# Editing a minibinder against an AlpA family regulator

The target is an AlpA family phage regulatory protein from Cobetia.

Target sequence: MSDTAQALHSEHELRFITTNELIEKTSLSRSKLYKLRNEDPNFPKPIKLGREELRTCQIRWVESEIDQWMTQRMATRG

Starting binder: SSKLEERRYRRAVRRHAKRMADLVMAKGIESEDDIIDFIFDQMEGVYEVSADDVVKEGLKELKRRLS

Computed backbone of the complex, before any changes:
Amino acid sequence: MSDTAQALHSEHELRFITTNELIEKTSLSRSKLYKLRNEDPNFPKPIKLGREELRTCQIRWVESEIDQWMTQRMATRG
Amino acid sequence: SSKLEERRYRRAVRRHAKRMADLVMAKGIESEDDIIDFIFDQMEGVYEVSADDVVKEGLKELKRRLS
């Protein structure tokens, strides 16, 4: 295996995505996303931006965590 | 104090939730999923309160009105 192939296998760029981007990526509706956050303990938790004690702080999602969650759903499809 | 801030926050959430319930009923939105989607759409750009809190309180308010 060449070193070039190993370099190309490196992880994705670290990306924080917005909730709108998450919805586009997964084809989940906003209501489905709301319910998944409450019902699926494996669904990724968002990252809070800004003052975390504020209930209105902006949130982001780690794209690779969403990808991993989607992969888990594919493995358990039925 | 932080207790006063929490009371003001909860009052604001309830105010938005009642307004959302009014709109939902006026527009005849009946599906829970459609109601949740509607509230999130309406709360876009509103930073006074968490939209998640308004959804939770809005659904609670609608259940109270329809029971």

All structures and outcomes here come from computation, with nothing measured in the lab.

## Helix 2 and the binder's loop

Trial 1 edits the starting binder, our first template: Glu32 to Tyr, Ser50 to Asp and Asp53 to Val. Glu32 forms a salt bridge with target Lys35, while the other two graze target Arg55. The predicted verdict is strongly detrimental, and the template stays. No reliable pose emerges, possibly because tyrosine cannot replace the charge pair.

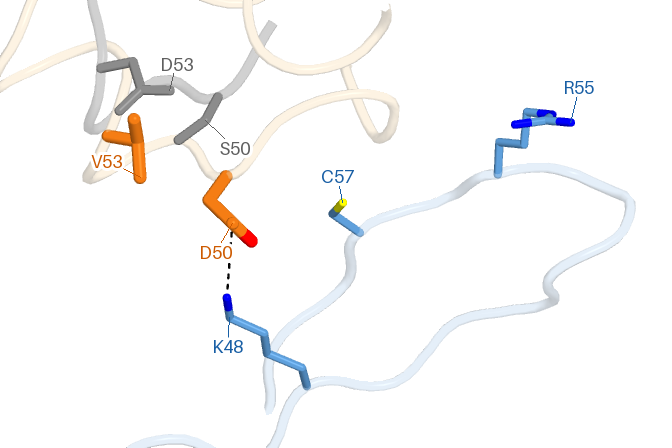
Ser50 to Asp and Asp53 to Val near target Lys48, Arg55 and Cys57, with old side chains gray, new ones orange and target residues blue. Only one of the repeated predictions is pictured each time, with dashes for its possible hydrogen bonds; a bond that most other predictions lack is treated as absent in the text.

Trial 2 changes binder Ser31 to Asp and Tyr47 to Ser. Ser31 has no lasting contact, and Tyr47 only brushes target Thr56. This variant is predicted to bind more strongly, and it becomes the template. The contacts are essentially unchanged and do not explain the gain.

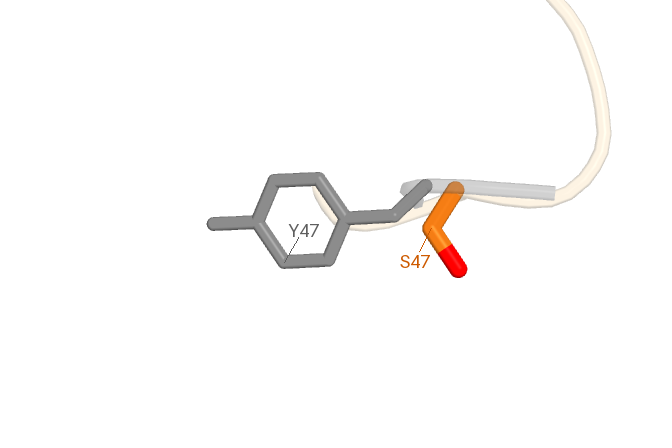
Tyr47 to Ser, with no target residue near enough to draw.

Trial 3 makes Tyr9 to Phe, Phe40 to His and Glu48 to Pro. Tyr9 rests on target Arg55, Phe40 lies against target Arg30 and Tyr34, and Glu48 skims target Thr56. Relative to the template, the edits are predicted to strongly disfavor complex formation, so they are dropped. The model finds no convincing placement. Histidine offers less nonpolar surface than phenylalanine, though proline could also distort the loop.

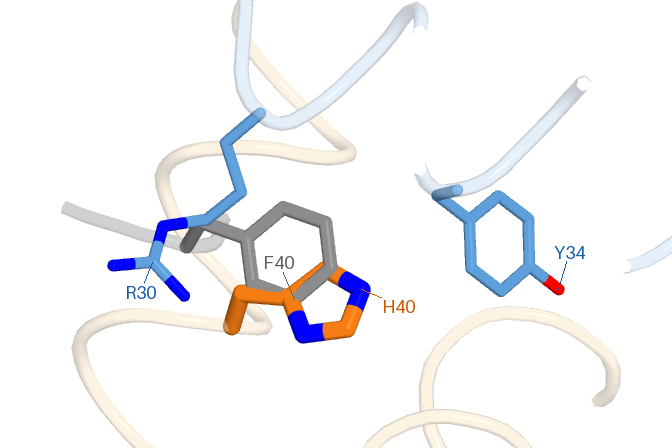
Phe40 to His beside target Arg30 and Tyr34.

## The loop and helix 3

Trial 4 combines Lys3 to Glu, Asp41 to Lys, Ser47 to Lys and Ser50 to Tyr. The first two hold no steady contact, and both serines lightly touch target Thr56, with Ser50 also grazing target Arg55. With these in place, predicted binding rises, giving a new template.

Lys47 just reaches target Arg55, and Tyr50 has no stable partner. Elsewhere, binder Glu48 hydrogen-bonds to target Thr19, Ile36 packs on target Lys35 and Asp37 on target Ser31, while Asp52 leaves target Tyr34. Binder Arg10 no longer sits near target Arg55, and relieving that repulsion may help.

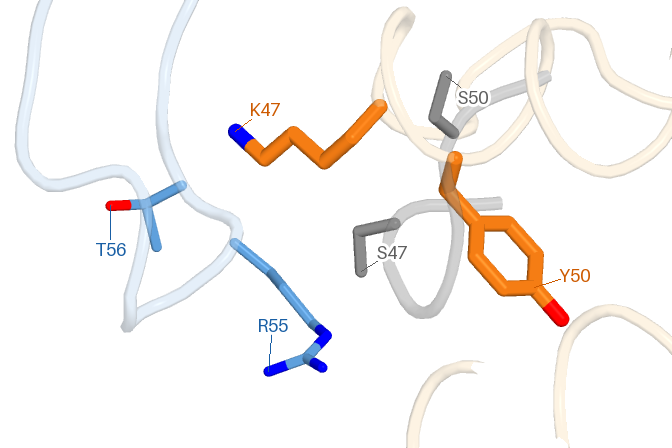
Ser47 to Lys and Ser50 to Tyr near target Arg55 and Thr56, with the old binder overlaid on the new pose.

Trial 5 brings Arg8 to Ala, Ala51 to Ser and Lys56 to Glu. Only Lys56 touches the target, faintly, at Tyr34. The computed verdict is beneficial, and this becomes the template.

The edited residues gain no contacts, but the pose shifts. Binder Lys47 packs on target Thr56 and makes a backbone-to-backbone hydrogen bond with target Cys57. Tyr50 settles against target Lys48, Cys57, Gln58 and Ile59, and hydrogen-bonds to the backbone of target Leu49. Binder Tyr9 releases target Arg55, and Glu48 releases target Thr19 and Ile59. The loop's new seating plausibly explains the gain, and shedding positive charge may suit this basic surface.

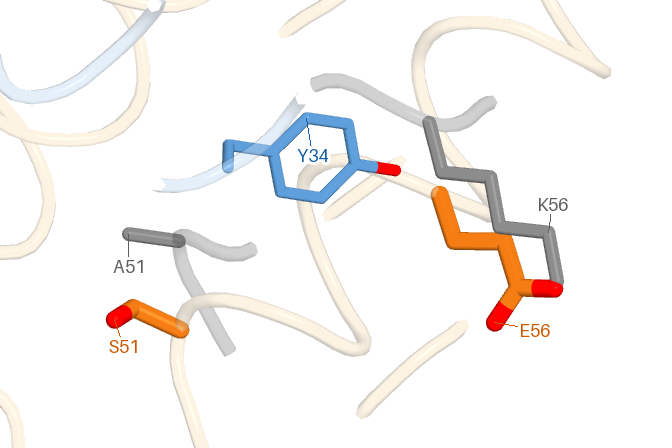
Lys56 to Glu and Ala51 to Ser, with target Tyr34.

## The target's helical face

Trial 6 makes Asp33 to Asn, Ile36 to Gln and Glu56 to Gln. Asp33 touches target Ser31 and pairs with target Lys35, Ile36 packs on target Ser31 and Tyr34, and Glu56 brushes that tyrosine. The variant is expected to bind far less strongly and is set aside. No dependable pose remains, perhaps because a salt bridge and a hydrophobic contact are lost together.

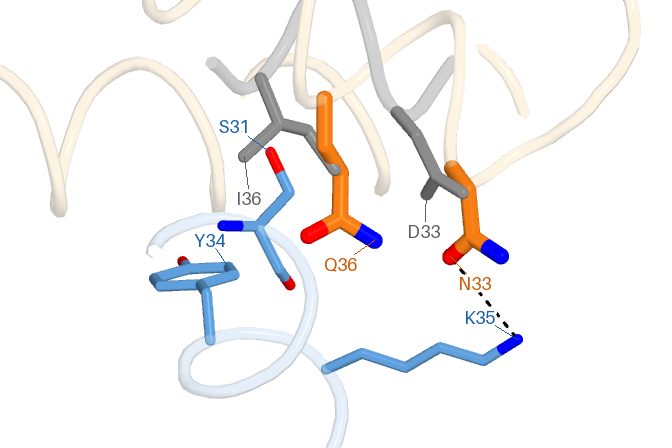
Ile36 to Gln and Asp33 to Asn beside target Ser31, Tyr34 and Lys35.

Trial 7 changes Phe40 to Ala, Lys47 to Glu, Glu48 to Asn and Glu56 to Tyr. Phe40 covers target Arg30 and Tyr34, and Lys47 holds target Thr56 and Cys57. Glu48 and Glu56 graze target Cys57 and Tyr34, respectively. Compared with the template, this set is computed to disfavor the complex heavily and is not kept.

In a shifted pose, Glu47 hydrogen-bonds to target Thr19 and Ile59, Asn48 packs on target Thr56, and Tyr56 on target Tyr34. However, Ala40 reaches only target Arg30, Asp37 loses a hydrogen bond to target Ser31, and Tyr50 lets go of target Lys48 and Leu49. The new contacts apparently cannot repay those losses.

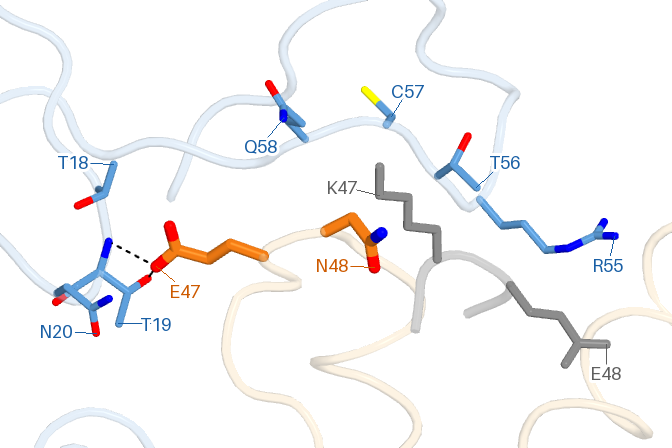
Lys47 to Glu and Glu48 to Asn near target Thr18 to Asn20 and Arg55 to Gln58, with the old binder overlaid on the new pose.

Trial 8 introduces Ser1 to Pro, Phe40 to Tyr and Asp52 to Ala. Ser1 has no regular partner, Phe40 sits on target Arg30 and Tyr34, and Asp52 bridges target Arg30 and Arg37 while touching Tyr34. With these edits, modelled binding falls sharply, and the template stands. No trustworthy pose is found. Alanine cannot pair with the arginines, a likely cost, though the added hydroxyl at 40 may also matter.

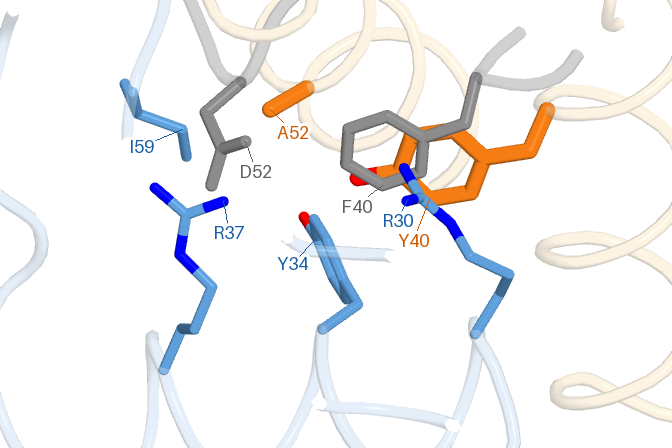
Asp52 to Ala and Phe40 to Tyr among target Arg30, Tyr34, Arg37 and Ile59.

## Where the two loops meet

Trial 9 makes Glu32 to Gly, Lys47 to Met and Tyr50 to Thr. Glu32 pairs with target Lys35, and the other two grip the target's loop. The predicted effect is strongly detrimental, so nothing carries forward. The binder shifts: Gly32 loses the salt bridge, Met47 merely grazes target Thr56, and Thr50 packs only on that residue. Weakening both patches probably explains the drop.

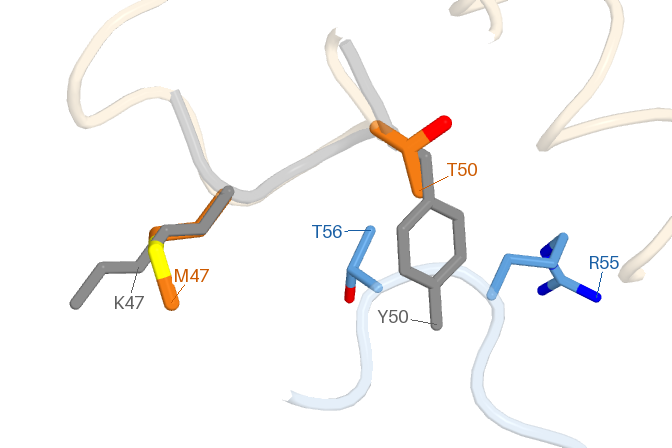
Tyr50 to Thr and Lys47 to Met near target Arg55 and Thr56, with the old binder overlaid on the new pose.

Trial 10 pairs Tyr50 to Phe with Val55 to Ile. Tyr50 nestles in the target's loop, hydrogen-bonded to target Leu49, and Val55 packs on target Tyr34. The variant is expected to bind much less strongly and is discarded.

Ile55 keeps its contact, but the pose moves and Phe50 finds no steady partner. Lys47 loses its bond to target Cys57, Asp52 slips off target Tyr34, and Glu48 returns to target Thr19 and Ile59. The tyrosine hydroxyl may anchor the loop, although the bulkier isoleucine could also displace the binder.

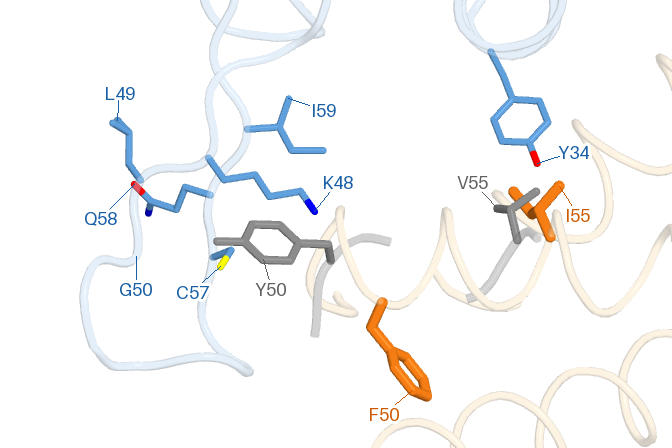
Tyr50 to Phe and Val55 to Ile, with target Tyr34, Lys48 to Gly50 and Cys57 to Ile59.

Trial 11 changes Glu5 to Gln and Glu56 to Ile. Glu5 lacks a steady contact, and Glu56 skims target Tyr34. Against the template, the pair is predicted to strongly disfavor complex formation and is left behind. Ile56 packs on target Tyr34, but the pose shifts, breaking Lys47's bond to target Cys57 and Tyr50's hold on target Lys48 and Leu49. As in trial 7, closer packing at 56 accompanies an unseated loop, suggesting the two compete.

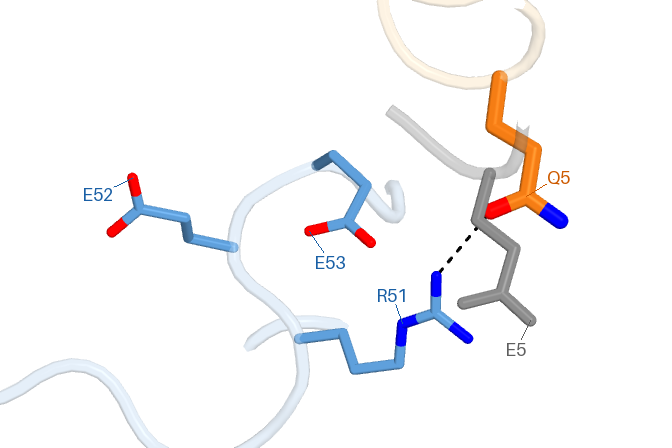
Glu5 to Gln near target Arg51, Glu52 and Glu53.

Trial 12 makes Glu48 to Asp and Tyr50 to Ser. Glu48 grazes target Cys57, while Tyr50 spans the target's loop. With both in place, predicted binding falls, and the template holds. The binder shifts, with both new residues barely meeting the target and Lys47 losing its grip. Binder Glu6 and Tyr9 engage target Arg55, which seems a poor exchange for the ring's packing.

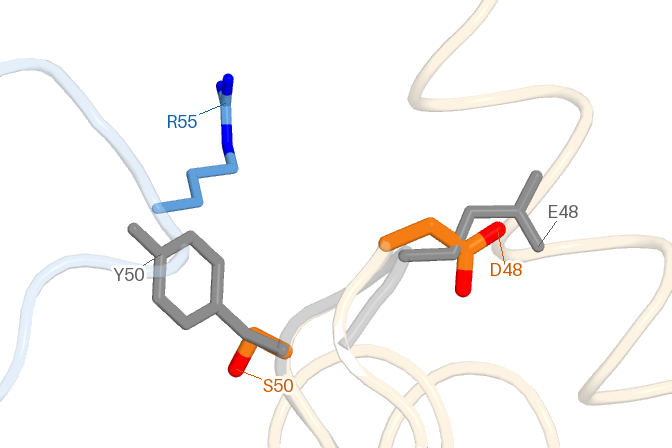
Tyr50 to Ser and Glu48 to Asp near target Arg55, with the old binder overlaid on the new pose.

## Positions 40 and 50 and their neighbors

Trial 13 combines Phe40 to Glu, Tyr50 to Thr and Val55 to Leu. Phe40 and Val55 both touch target Tyr34, and Tyr50 lies on the target's loop. The computed verdict is severely detrimental, and the edits are dropped. No credible pose results, plausibly because both aromatic anchors are gone.

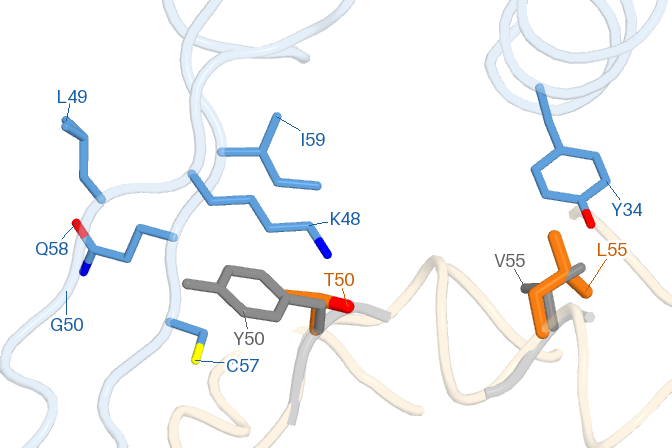
Tyr50 to Thr and Val55 to Leu, with target Tyr34, Lys48 to Gly50 and Cys57 to Ile59.

Trial 14 makes Glu5 to Met, Phe40 to Gln and Glu48 to Met. Phe40 packs on target Arg30 and Tyr34, while the glutamates contribute little contact. This variant is predicted to bind far more weakly and is not adopted. Its placement is uncertain. The lost ring is the likeliest cause, since glutamine offers no comparable nonpolar face.

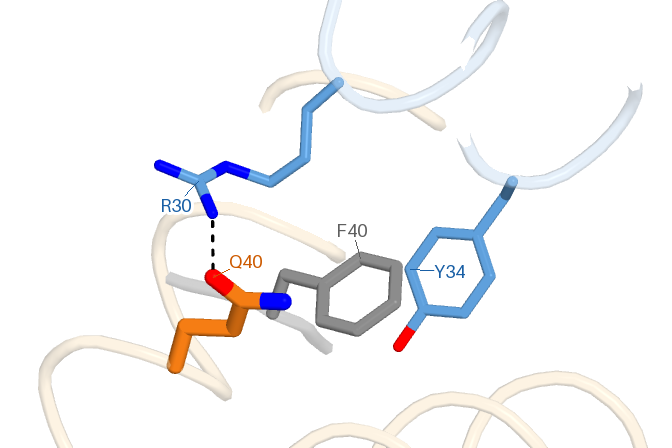
Phe40 to Gln beside target Arg30 and Tyr34.

Trial 15 changes Ser1 to Gln, Glu32 to Gln and Phe40 to Tyr. Ser1 has no fixed partner, Glu32 pairs with target Lys35, and Phe40 covers target Arg30 and Tyr34. Relative to the template, the edits are expected to greatly disfavor the complex, so they are dropped. Tyr40 keeps both contacts and Gln1 brushes target Glu53, but Gln32 hardly meets target Lys35 and Asp52 leaves target Tyr34. The missing charge is a reasonable suspect, as is the extra hydroxyl.

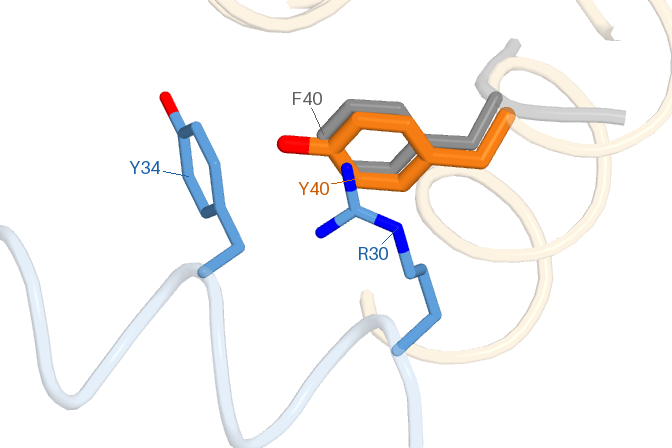
Phe40 to Tyr against target Arg30 and Tyr34.

Trial 16 brings Ala17 to Val, Lys41 to Asp and Tyr50 to Ser. Only Tyr50 has steady contacts, along the target's loop. With these changes, modelled binding falls, and they are not retained. Ser50 packs on target Arg55 in a shifted pose, and Lys47 again loses target Thr56 and Cys57. This suggests that Lys47's hold depends on the tyrosine.

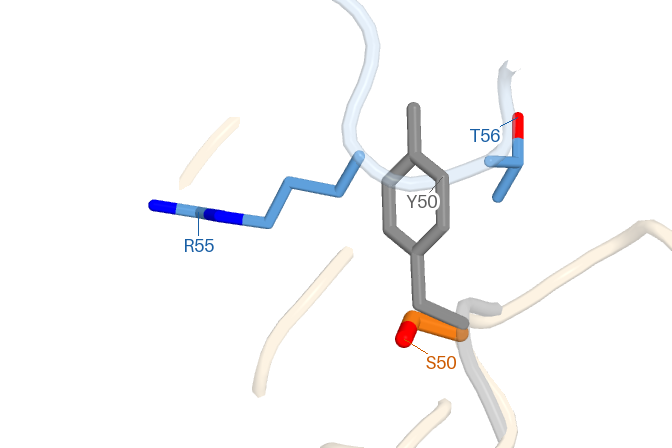
Tyr50 to Ser near target Arg55 and Thr56, with the old binder overlaid on the new pose.

Trial 17 makes Ser1 to His, Glu48 to Trp and Tyr50 to Asp. Ser1 is unengaged, Glu48 skims target Cys57, and Tyr50 packs beside it. The predicted effect is highly detrimental, leaving the template unchanged. The pose shifts, Trp48 and Asp50 only graze target Thr56, and Lys47 comes loose. Tyr9 regains target Arg55, but a large ring at 48 apparently cannot replace the one at 50.

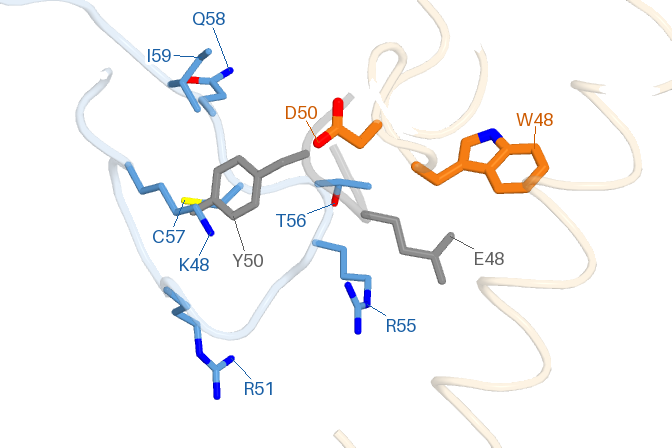
Tyr50 to Asp and Glu48 to Trp near target Lys48, Arg51 and Arg55 to Ile59.

Trial 18 changes Phe40 to Glu, Lys47 to Ser and Asp52 to Arg. Phe40 rests on target Arg30 and Tyr34, Lys47 holds target Thr56 and Cys57, and Asp52 pairs with target Arg30 and Arg37. The variant is predicted to bind much less strongly and is set aside. No reliable pose appears. Arg52 would face two like charges, probably compounding the loss of the ring.

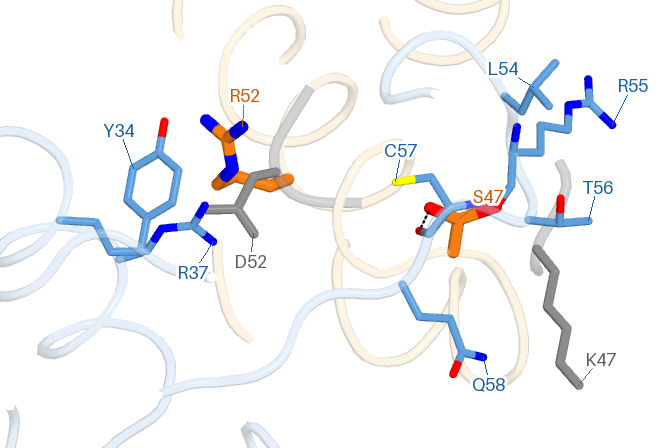
Lys47 to Ser and Asp52 to Arg, with target Tyr34, Arg37 and Leu54 to Gln58.

## The whole interface

The best design is the template from trial 5, which carries the edits of trials 2, 4 and 5. It is predicted to bind far better than the start, with a confidently modelled interface.

Final binder: SSELEERAYRRAVRRHAKRMADLVMAKGIEDEDDIIDFIFKQMEGVKEVYSDDVVEEGLKELKRRLS

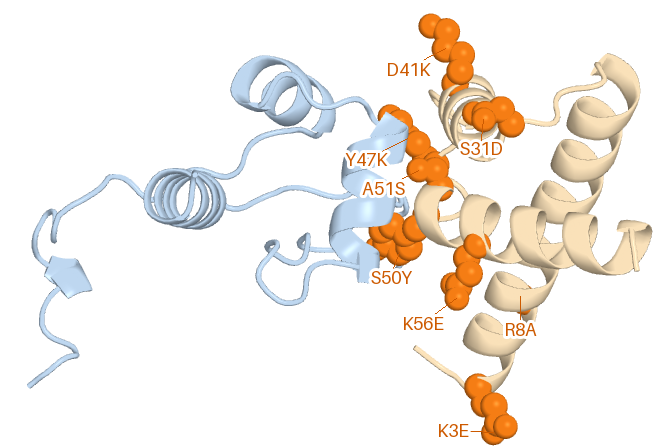
The final complex, with the target pale blue, the binder pale orange and side chains that differ from the start as orange spheres.

No edit was tested alone, so individual roles are inferences. On the target's helical face, the predictions favor acidic residues around a hydrophobic center. Binder Glu32 and Asp33 pair with target Lys35, Asp52 pairs with target Arg30 and Arg37, and Asp37 hydrogen-bonds to target Ser31. Ile36, Phe40 and Val55 pack around target Tyr34, and every variant replacing Phe40 fares far worse, even with tyrosine.

At the target's loop, the predictions favor tyrosine at binder position 50, offering a ring for packing and a hydrogen bond to the backbone of target Leu49. Lys47 supports it by packing on target Thr56 and pairing backbones with target Cys57.

They disfavor removing the paired acids, placing a positive charge at 52, making 36 or 40 polar, and replacing Tyr50. Position 56 appears best left as glutamate, since extra contacts, there or elsewhere, do not pay off when the binder's loop loses its seat.